The surface this antibody Fv covers on its target, a cupin type-2 domain-containing protein from Thermotogae, takes in an acidic C-terminal tail, neighbouring loops and a strand rich in isoleucine.

Target sequence: MIISKPEKVEPIIIDDGKIEKRILIGSKDGAKNFVMRLFKLKPGANTPYHTHDWEHEIFVLKGKIQVVSKDNKTDVTAGTFIFVKPNEEHQFVNVGNEDAEFICVIPYIEGNE

Starting design: VH: QVQLQQSGAELVKPGASVKLSCKASGYTFTRGTMYWVKQRPGQGLEWIGEIFLNNGKTNFNEKFKSKATLTVDKSSSTAYMQLSSLTSEDSAVYYCTRRYRRIYWGQGTLVTVSA VL: DIQMTQSPASLSVSVGETVTITCRASENIANEIAWYQQKQGKSPQLLVYAISTLKDGVPSRFSGSGSGTQYSLKINSLQSEDFGSYYCQHFYVTPYTFGGGTKLEIK

The predicted pose of the binder on its target:
Amino acid sequence: MIISKPEKVEPIIIDDGKIEKRILIGSKDGAKNFVMRLFKLKPGANTPYHTHDWEHEIFVLKGKIQVVSKDNKTDVTAGTFIFVKPNEEHQFVNVGNEDAEFICVIPYIEGNE
Amino acid sequence: QVQLQQSGAELVKPGASVKLSCKASGYTFTRGTMYWVKQRPGQGLEWIGEIFLNNGKTNFNEKFKSKATLTVDKSSSTAYMQLSSLTSEDSAVYYCTRRYRRIYWGQGTLVTVSA
Amino acid sequence: DIQMTQSPASLSVSVGETVTITCRASENIANEIAWYQQKQGKSPQLLVYAISTLKDGVPSRFSGSGSGTQYSLKINSLQSEDFGSYYCQHFYVTPYTFGGGTKLEIK
Repeated sequence: MIISKPEKVEPIIIDDGKIEKRILIGSKDGAKNFVMRLFKLKPGANTPYHTHDWEHEIFVLKGKIQVVSKDNKTDVTAGTFIFVKPNEEHQFVNVGNEDAEFICVIPYIEGNE
Repeated sequence: QVQLQQSGAELVKPGASVKLSCKASGYTFTRGTMYWVKQRPGQGLEWIGEIFLNNGKTNFNEKFKSKATLTVDKSSSTAYMQLSSLTSEDSAVYYCTRRYRRIYWGQGTLVTVSA
Repeated sequence: DIQMTQSPASLSVSVGETVTITCRASENIANEIAWYQQKQGKSPQLLVYAISTLKDGVPSRFSGSGSGTQYSLKINSLQSEDFGSYYCQHFYVTPYTFGGGTKLEIK
């Protein structure tokens, strides 16, 4: 059993510090089904606009996130859950004036965490 | 367990086209992507592009976008790559690779373009 | 497109030595890197993914490390069966490009 806090997990620093990604639970822990990530986005930061054949299960913890898909842009705040279906184009943008945070769970995928 | 069986070696003339196949064994695969890799003799690996097994959407390395056409037949769990307007630069081993949770590689198909 | 610059292109080393192979990405790839071994005449085989996670069955003498744009594969106490070619590949955004490869010769 692992009980810990995000502060004890080393962040992956992306886009010159505009994005922090923490693998809270993943392959390093022997997890074989799911990977739990915590993202922190500075104002104006964005994830890549892309698609892949696995889903995201997301819960917004803090801040204001614009969810960008092929046909829509939707602004959401803390307490929102998001399901990105496999093969849906998606991008997340911090459109607020403070850091935004969300939990993102994906399947175990060799090559991506 | 997933196994990828690729079609046999091809000897073709310049200017022709060839269609390579990659059959996944298993009864469960409408998920993931099939991507293709080129390897010339004594050279490294080049990622050509991928096709989504569920919906047929593709992403390409721009270098290969006009060279390769990717398709999938979901009912037979078979992916195809057609290479067009063949030149000697297209002589290589071509691998298919399936990616969903785990990465699996086919055995490769040798294509020889001989003038 | 993200380029993966792999070095060295070749190495000639003796059994028992330690080898380090590096890949530099032209952009941050968020630790989404894999390493392959390819024996002559065979398909590439996954060794390491997510920087440091060994594929099941891969000997513990293999290890991966790195962050940001700099990544390494290390082989401790090299064995005769470790000769072949080694490639890195990123999985961050398409195209999922490979490093140029490292040919490892045992001598």

Numbering is sequential along each chain. At the start, heavy-chain CDR-H3 and several light-chain residues surround the target's tail, Tyr108 to Glu113. CDR-H1 and CDR-H2 meet the loop around target Asp53, and CDR-L1 lies along target Ile12 to Ile14. All structures and outcomes here come from computation, and none from measurement.

Q: Assess whether the light-chain Y49A variant is likely to gain or lose affinity for the target.

A: It is predicted to gain affinity. Light-chain Tyr49, a framework residue next to CDR-L2, hydrogen-bonds to target Tyr108 and rests against it and Glu110. Alanine gives this up and only grazes target Gly111. Lost contacts do not explain a gain, though removing the ring may give the tail room to settle. Y49A is carried forward in the new running best.

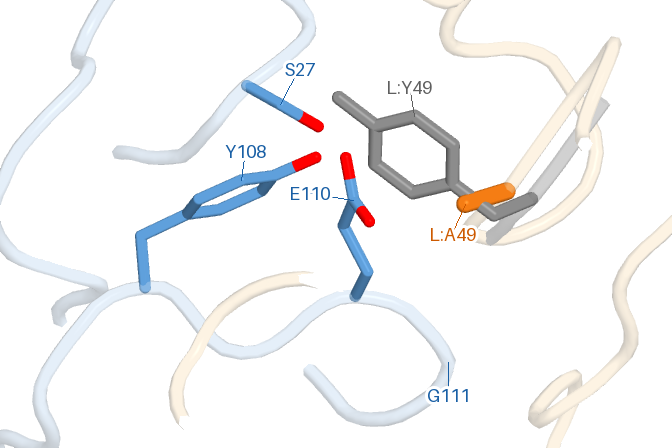
Light-chain Y49A, with the old side chain in gray, the new one in orange and target Ser27, Tyr108, Glu110 and Gly111 in blue. Here and below, any dashes link polar atoms that lie close in one sampled model; a bond that most other predictions lack is treated as absent in the text.

Q: Is heavy-chain R102P a neutral change as far as binding goes?

A: No, it is predicted to be highly detrimental. In CDR-H3, heavy-chain Arg102 lies against target Glu110, and with proline the complex cannot be modelled reliably. Proline restricts the backbone and removes its NH, which may distort a loop whose adjacent residues bond to the tail through their own backbones.

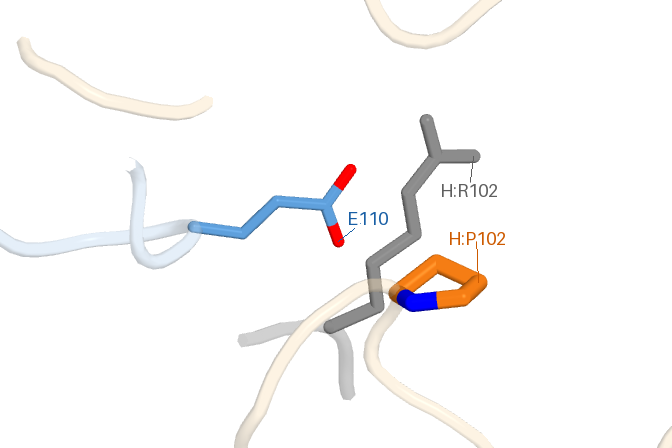
Heavy-chain R102P with target Glu110.

Q: Before I order heavy-chain R99Y, tell me: does it hurt binding?

A: Yes, predicted binding suffers badly. Heavy-chain Arg99 in CDR-H3 touches target Trp54 and hydrogen-bonds to target Asn112 and the Glu110 backbone. The tyrosine variant has no dependable placement on the target. A rigid, neutral ring probably cannot replace a flexible, positive side chain that offers several hydrogen-bond donors to an acidic tail.

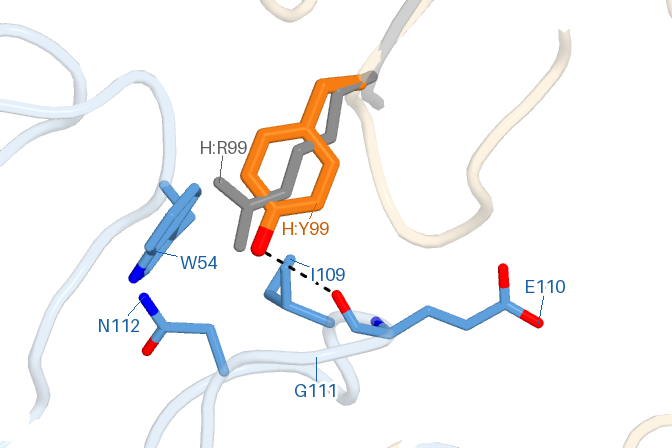
Heavy-chain R99Y with target Trp54, Glu110 and Asn112.

Q: What would you expect light-chain A50N to do to the strength of binding, if anything?

A: Strengthen it, according to the prediction. Light-chain Ala50 in CDR-L2 only rests against target Glu113. Asparagine keeps that contact, adds one with target Gly111 and hydrogen-bonds to the backbone of target Ile109, Gly111 and Asn112. Its amide both donates and accepts hydrogen bonds, which likely suits this exposed backbone. Elsewhere, heavy-chain Arg31 gains packing with target Asp53, and heavy-chain Arg101 with target Pro107. A50N joins Y49A in the running best.

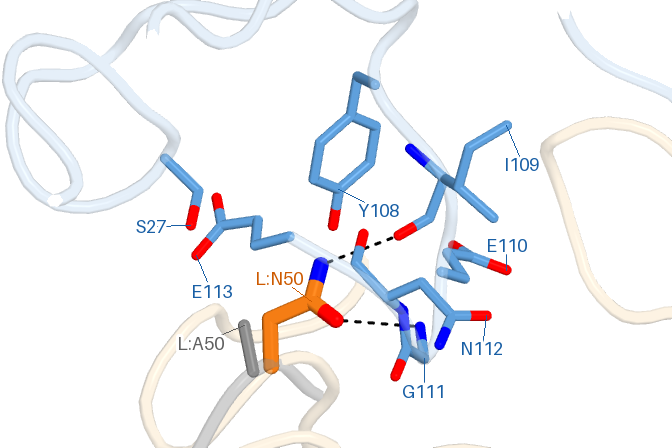
Light-chain A50N with target Ser27 and Tyr108 through Glu113.

Q: True or false: compared with the running best, heavy-chain F52H/light-chain T53S changes binding very little.

A: True, as modelled. In CDR-H2, heavy-chain Phe52 lies against target Thr51 and His52, whereas histidine finds no lasting contact. In CDR-L2, light-chain Thr53 touches and hydrogen-bonds to target Ser27, whereas serine bonds to target Tyr108. The two effects may be small or may cancel, and neither substitution is kept.

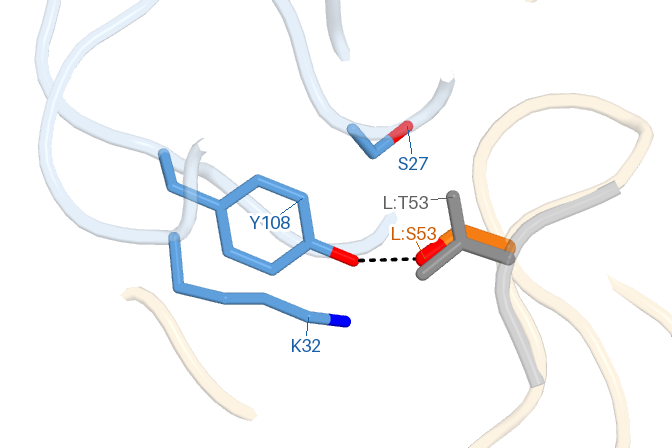
Light-chain T53S with target Ser27, Lys32 and Tyr108.

Q: Is the light-chain Y92W variant likely to gain or lose affinity?

A: It is expected to lose affinity. Light-chain Tyr92 in CDR-L3 only brushes target Ile14, and the larger tryptophan settles against target Pro48. Aromatic rings often pair well with proline, so the contacts leave this loss unexplained.

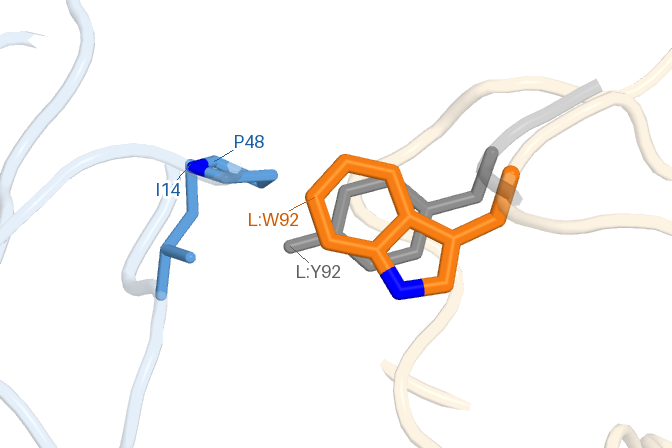
Light-chain Y92W with target Ile14 and Pro48.

Q: Is light-chain F91N neutral for binding?

A: No, the computed effect is strongly detrimental. Light-chain Phe91 in CDR-L3 presses on target Gly111 while its backbone bonds to target Asn112. Asparagine keeps the backbone bond but trades the packing for a hydrogen bond to that glycine. Despite some new contacts elsewhere, heavy-chain Arg99 loses its bond to target Glu110, and heavy-chain Arg101 leaves target Pro107 and Ile109. The ring may hold the tail where CDR-H3 can grip it.

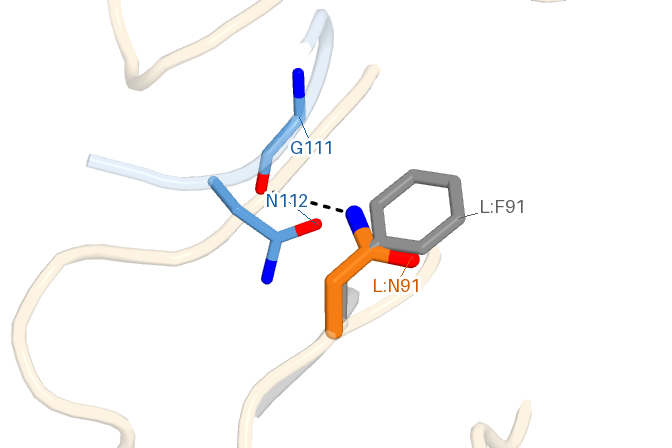
Light-chain F91N with target Gly111 and Asn112.

Q: Before light-chain N31P goes on the order sheet, does it hurt binding?

A: Yes, modelled binding suffers. Light-chain Asn31 in CDR-L1 touches target Ile12, and proline touches both that residue and target Glu113. Heavy-chain Arg31, however, loses its packing with target Asp53. The local contacts do not explain the loss, though the loop may prefer a small polar residue here.

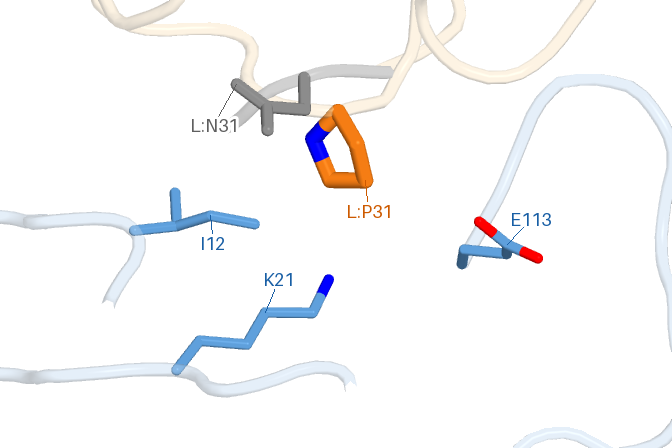
Light-chain N31P with target Ile12, Lys21 and Glu113.

Q: What, if anything, would you expect light-chain K55R to do to binding?

A: Probably nothing, as predicted binding is about the same. Lysine and arginine at this CDR-L2 position both form a salt bridge with target Glu110, suggesting that either positive side chain serves. The running best keeps lysine.

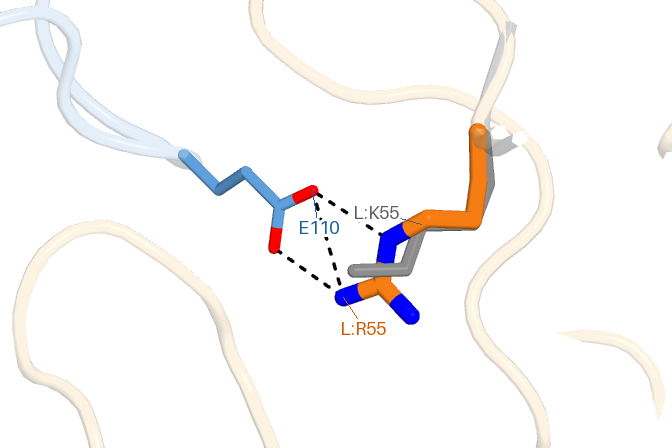
Light-chain K55R with target Glu110.

Q: True or false: compared with the running best, light-chain N31Y changes binding very little.

A: False; predicted binding deteriorates. Tyrosine contacts target Ile12 just as asparagine does, so its bulk brings no new partner. Heavy-chain Arg99 gains contact with target Ile109, but heavy-chain Arg31 again loses packing with target Asp53. Both replacements for this asparagine may subtly shift how the antibody sits.

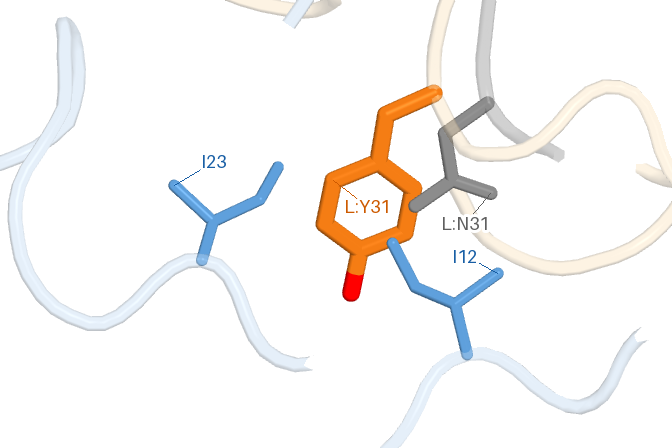
Light-chain N31Y with target Ile12 and Ile23.

Q: Assess whether heavy-chain G32L/light-chain N50S is likely to gain or lose affinity.

A: It is predicted to lose affinity. In CDR-H1, the backbone of heavy-chain Gly32 bonds to target Asp53, which leucine hardly reaches. Heavy-chain Thr33 takes over bonding to that aspartate, while heavy-chain Arg31 loses its salt bridge to it. Light-chain Ser50 still touches target Glu113 but lacks asparagine's bonds to the tail backbone. Either substitution, or both, could be responsible.

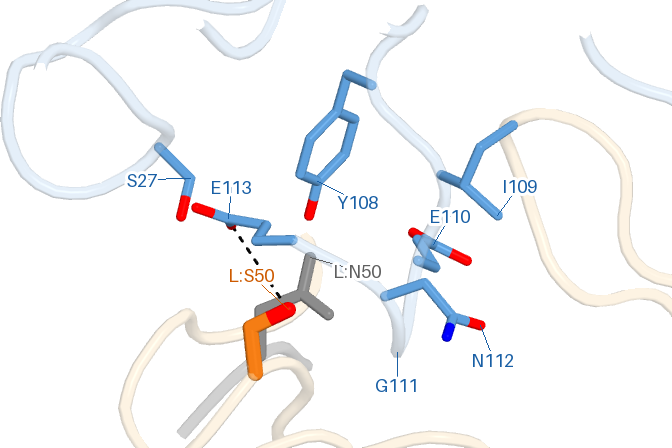
Light-chain N50S with target Ile109, Gly111, Asn112 and Glu113.

Q: Is heavy-chain R99H a neutral change for binding?

A: No, it is computed to be detrimental. Histidine preserves arginine's hydrogen bond to the target Glu110 backbone but loses the contact with target Trp54 and the bond to target Asn112. Shorter and mostly uncharged, it seems unable to bridge the loop and the tail.

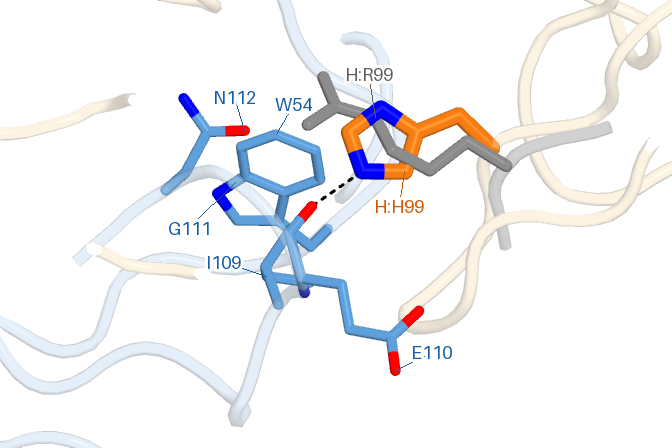
Heavy-chain R99H with target Trp54, Glu110 and Asn112.

Q: Before I order light-chain N50D, does it hurt binding to the target?

A: Yes, and the predicted loss is large. Aspartate still bonds to the target backbone, now at Gly111, Asn112 and Glu113, with the Ile109 bond gone. It also puts a negative charge close to target Glu113, and heavy-chain Arg101 loses contact with target Pro107 and Ile109. Since aspartate and asparagine are nearly the same shape, repulsion is a likely cause.

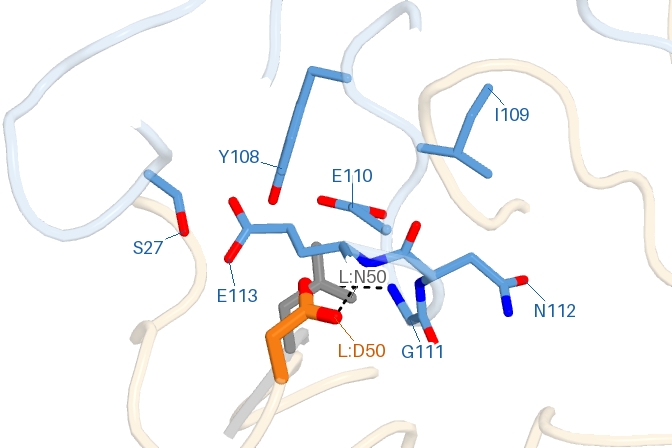
Light-chain N50D with target Ile109, Gly111, Asn112 and Glu113.

Q: What would you expect heavy-chain I103H to do to binding strength?

A: Weaken it, going by the prediction. Heavy-chain Ile103 in CDR-H3 lies against target Glu110 and bonds to it through its own backbone. Histidine keeps both interactions and adds a bond to the glutamate's backbone. Heavy-chain Arg99 loses its bond to that same backbone, however, and heavy-chain Arg31 loses packing with target Asp53. The new bond may displace a more useful one.

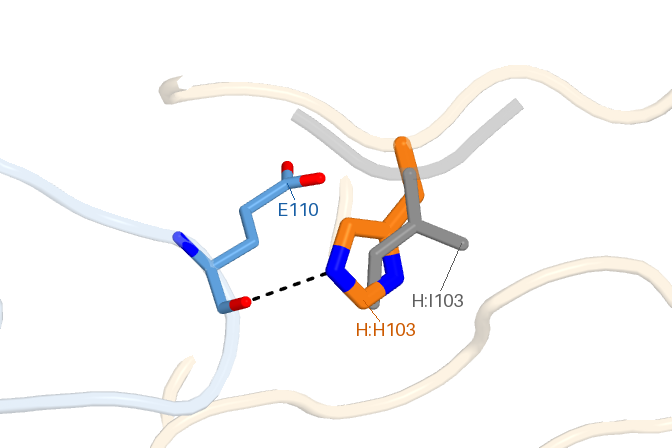
Heavy-chain I103H with target Glu110.

Q: True or false: light-chain A30P leaves binding close to that of the running best.

A: False; modelled binding deteriorates. Alanine and proline at this CDR-L1 position both touch target Ile14, and light-chain Tyr92 gains contact with target Pro48. Nothing in these contacts accounts for the decline, though proline may strain the loop.

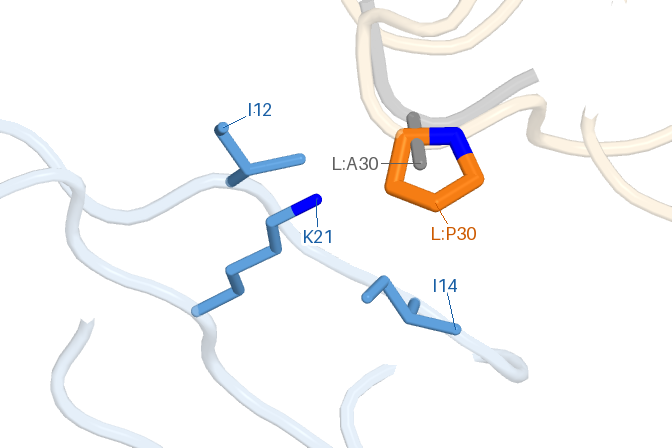
Light-chain A30P with target Ile12, Ile14 and Lys21.

Q: Is the heavy-chain G32R/R99G variant likely to gain or lose affinity?

A: It is expected to lose a great deal. The substitutions alter heavy-chain Gly32, which bonds to target Asp53, and remove the heavy-chain Arg99 side chain that links target Trp54, Glu110 and Asn112. No trustworthy bound structure emerges. Losing that arginine fits the earlier results, but its share cannot be separated from that of G32R.

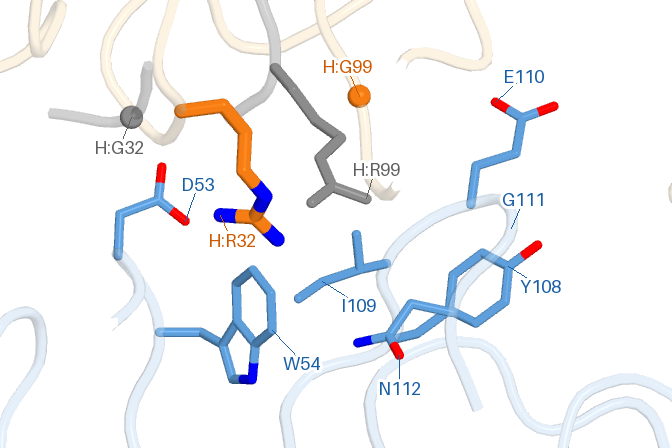
Heavy-chain G32R/R99G with target Asp53, Trp54 and Tyr108 through Asn112.

Q: Is heavy-chain F52Y/light-chain N50A neutral as far as binding goes?

A: No, it is predicted to be very detrimental. Heavy-chain Tyr52 keeps phenylalanine's contacts with target Thr51 and His52 and adds a bond to the threonine's backbone. Light-chain Ala50 gives up the bonds to the tail and touches only target Glu113. Undoing the beneficial A50N probably contributes, but F52Y is not tested alone and may add to the loss.

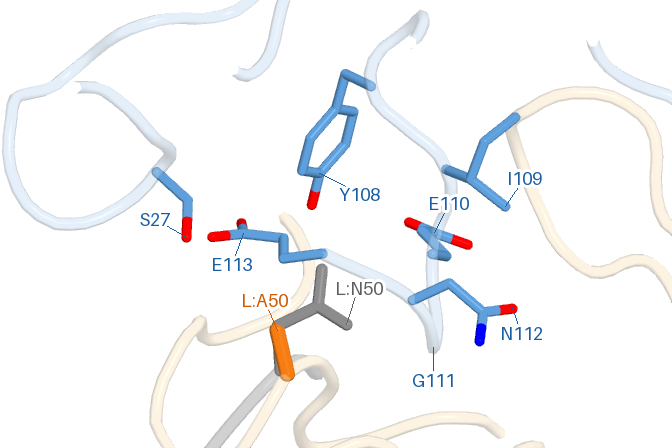
Light-chain N50A with target Ile109, Gly111, Asn112 and Glu113.

Q: Before I put light-chain A30V/I51L on the order sheet, tell me: does it hurt binding?

A: No, it is predicted to help. Light-chain Ala30 touches only target Ile14, while valine reaches target Ile12 as well, a plausible fit of a branched hydrophobic side chain to a hydrophobic strand. At light-chain position 51 in CDR-L2, neither isoleucine nor leucine contacts the target consistently. Valine offers the visible explanation, but an indirect effect of leucine cannot be excluded. Both are carried forward.

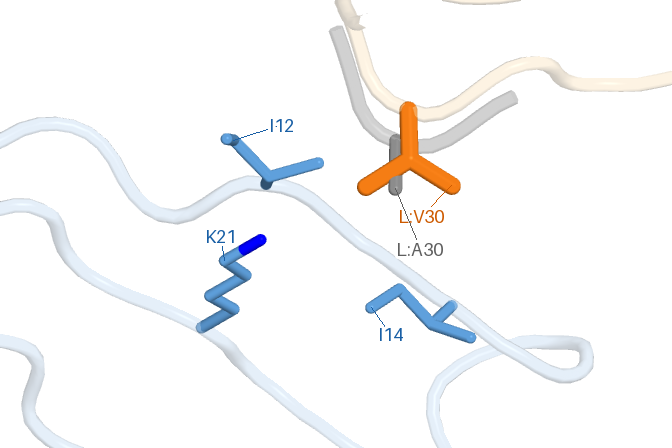
Light-chain A30V with target Ile12, Ile14 and Lys21.

The best design overall carries light-chain A30V/Y49A/A50N/I51L with the heavy chain unchanged. Its interface is confidently modelled, and its predicted binding is far better than that of the starting design.

Final design: VH: QVQLQQSGAELVKPGASVKLSCKASGYTFTRGTMYWVKQRPGQGLEWIGEIFLNNGKTNFNEKFKSKATLTVDKSSSTAYMQLSSLTSEDSAVYYCTRRYRRIYWGQGTLVTVSA VL: DIQMTQSPASLSVSVGETVTITCRASENIVNEIAWYQQKQGKSPQLLVANLSTLKDGVPSRFSGSGSGTQYSLKINSLQSEDFGSYYCQHFYVTPYTFGGGTKLEIK

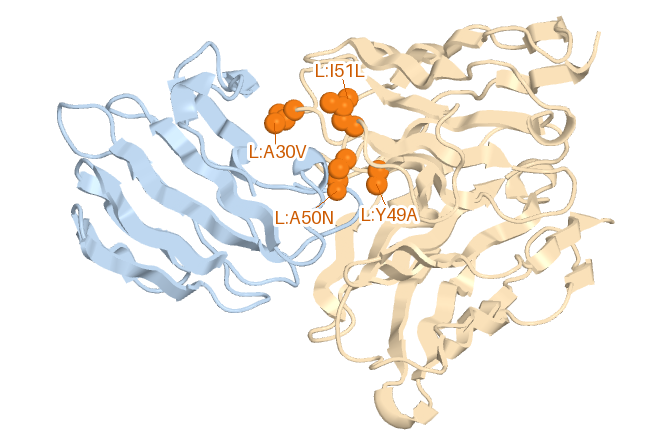
The whole final complex, with the target in pale blue, the binder in pale orange and the side chains that differ from the start as orange spheres.

The predictions favor a binder that holds the target's tail by its backbone and complements its negative charge. On the light-chain side, that means a neutral amide at Asn50, an aromatic ring at Phe91 and the small Ala49 in place of tyrosine, with lysine or arginine at position 55 to meet target Glu110. On the heavy-chain side, it means keeping the long, positive Arg99 and the stretch from Arg101 to Ile103 that surrounds the same glutamate.

Away from the tail, the favored design keeps heavy-chain Arg31 and Gly32 on target Asp53. It covers target Ile12 and Ile14 with hydrophobic light-chain Val30, tested only alongside Leu51, and retains the small, polar light-chain Asn31.

The predictions disfavor a negative charge beside target Glu113, proline at the tested CDR-L1 and CDR-H3 positions, and added aromatic bulk at light-chain positions 31 and 92. They also disfavor a new hydrogen bond that comes at the expense of the existing hold on the tail.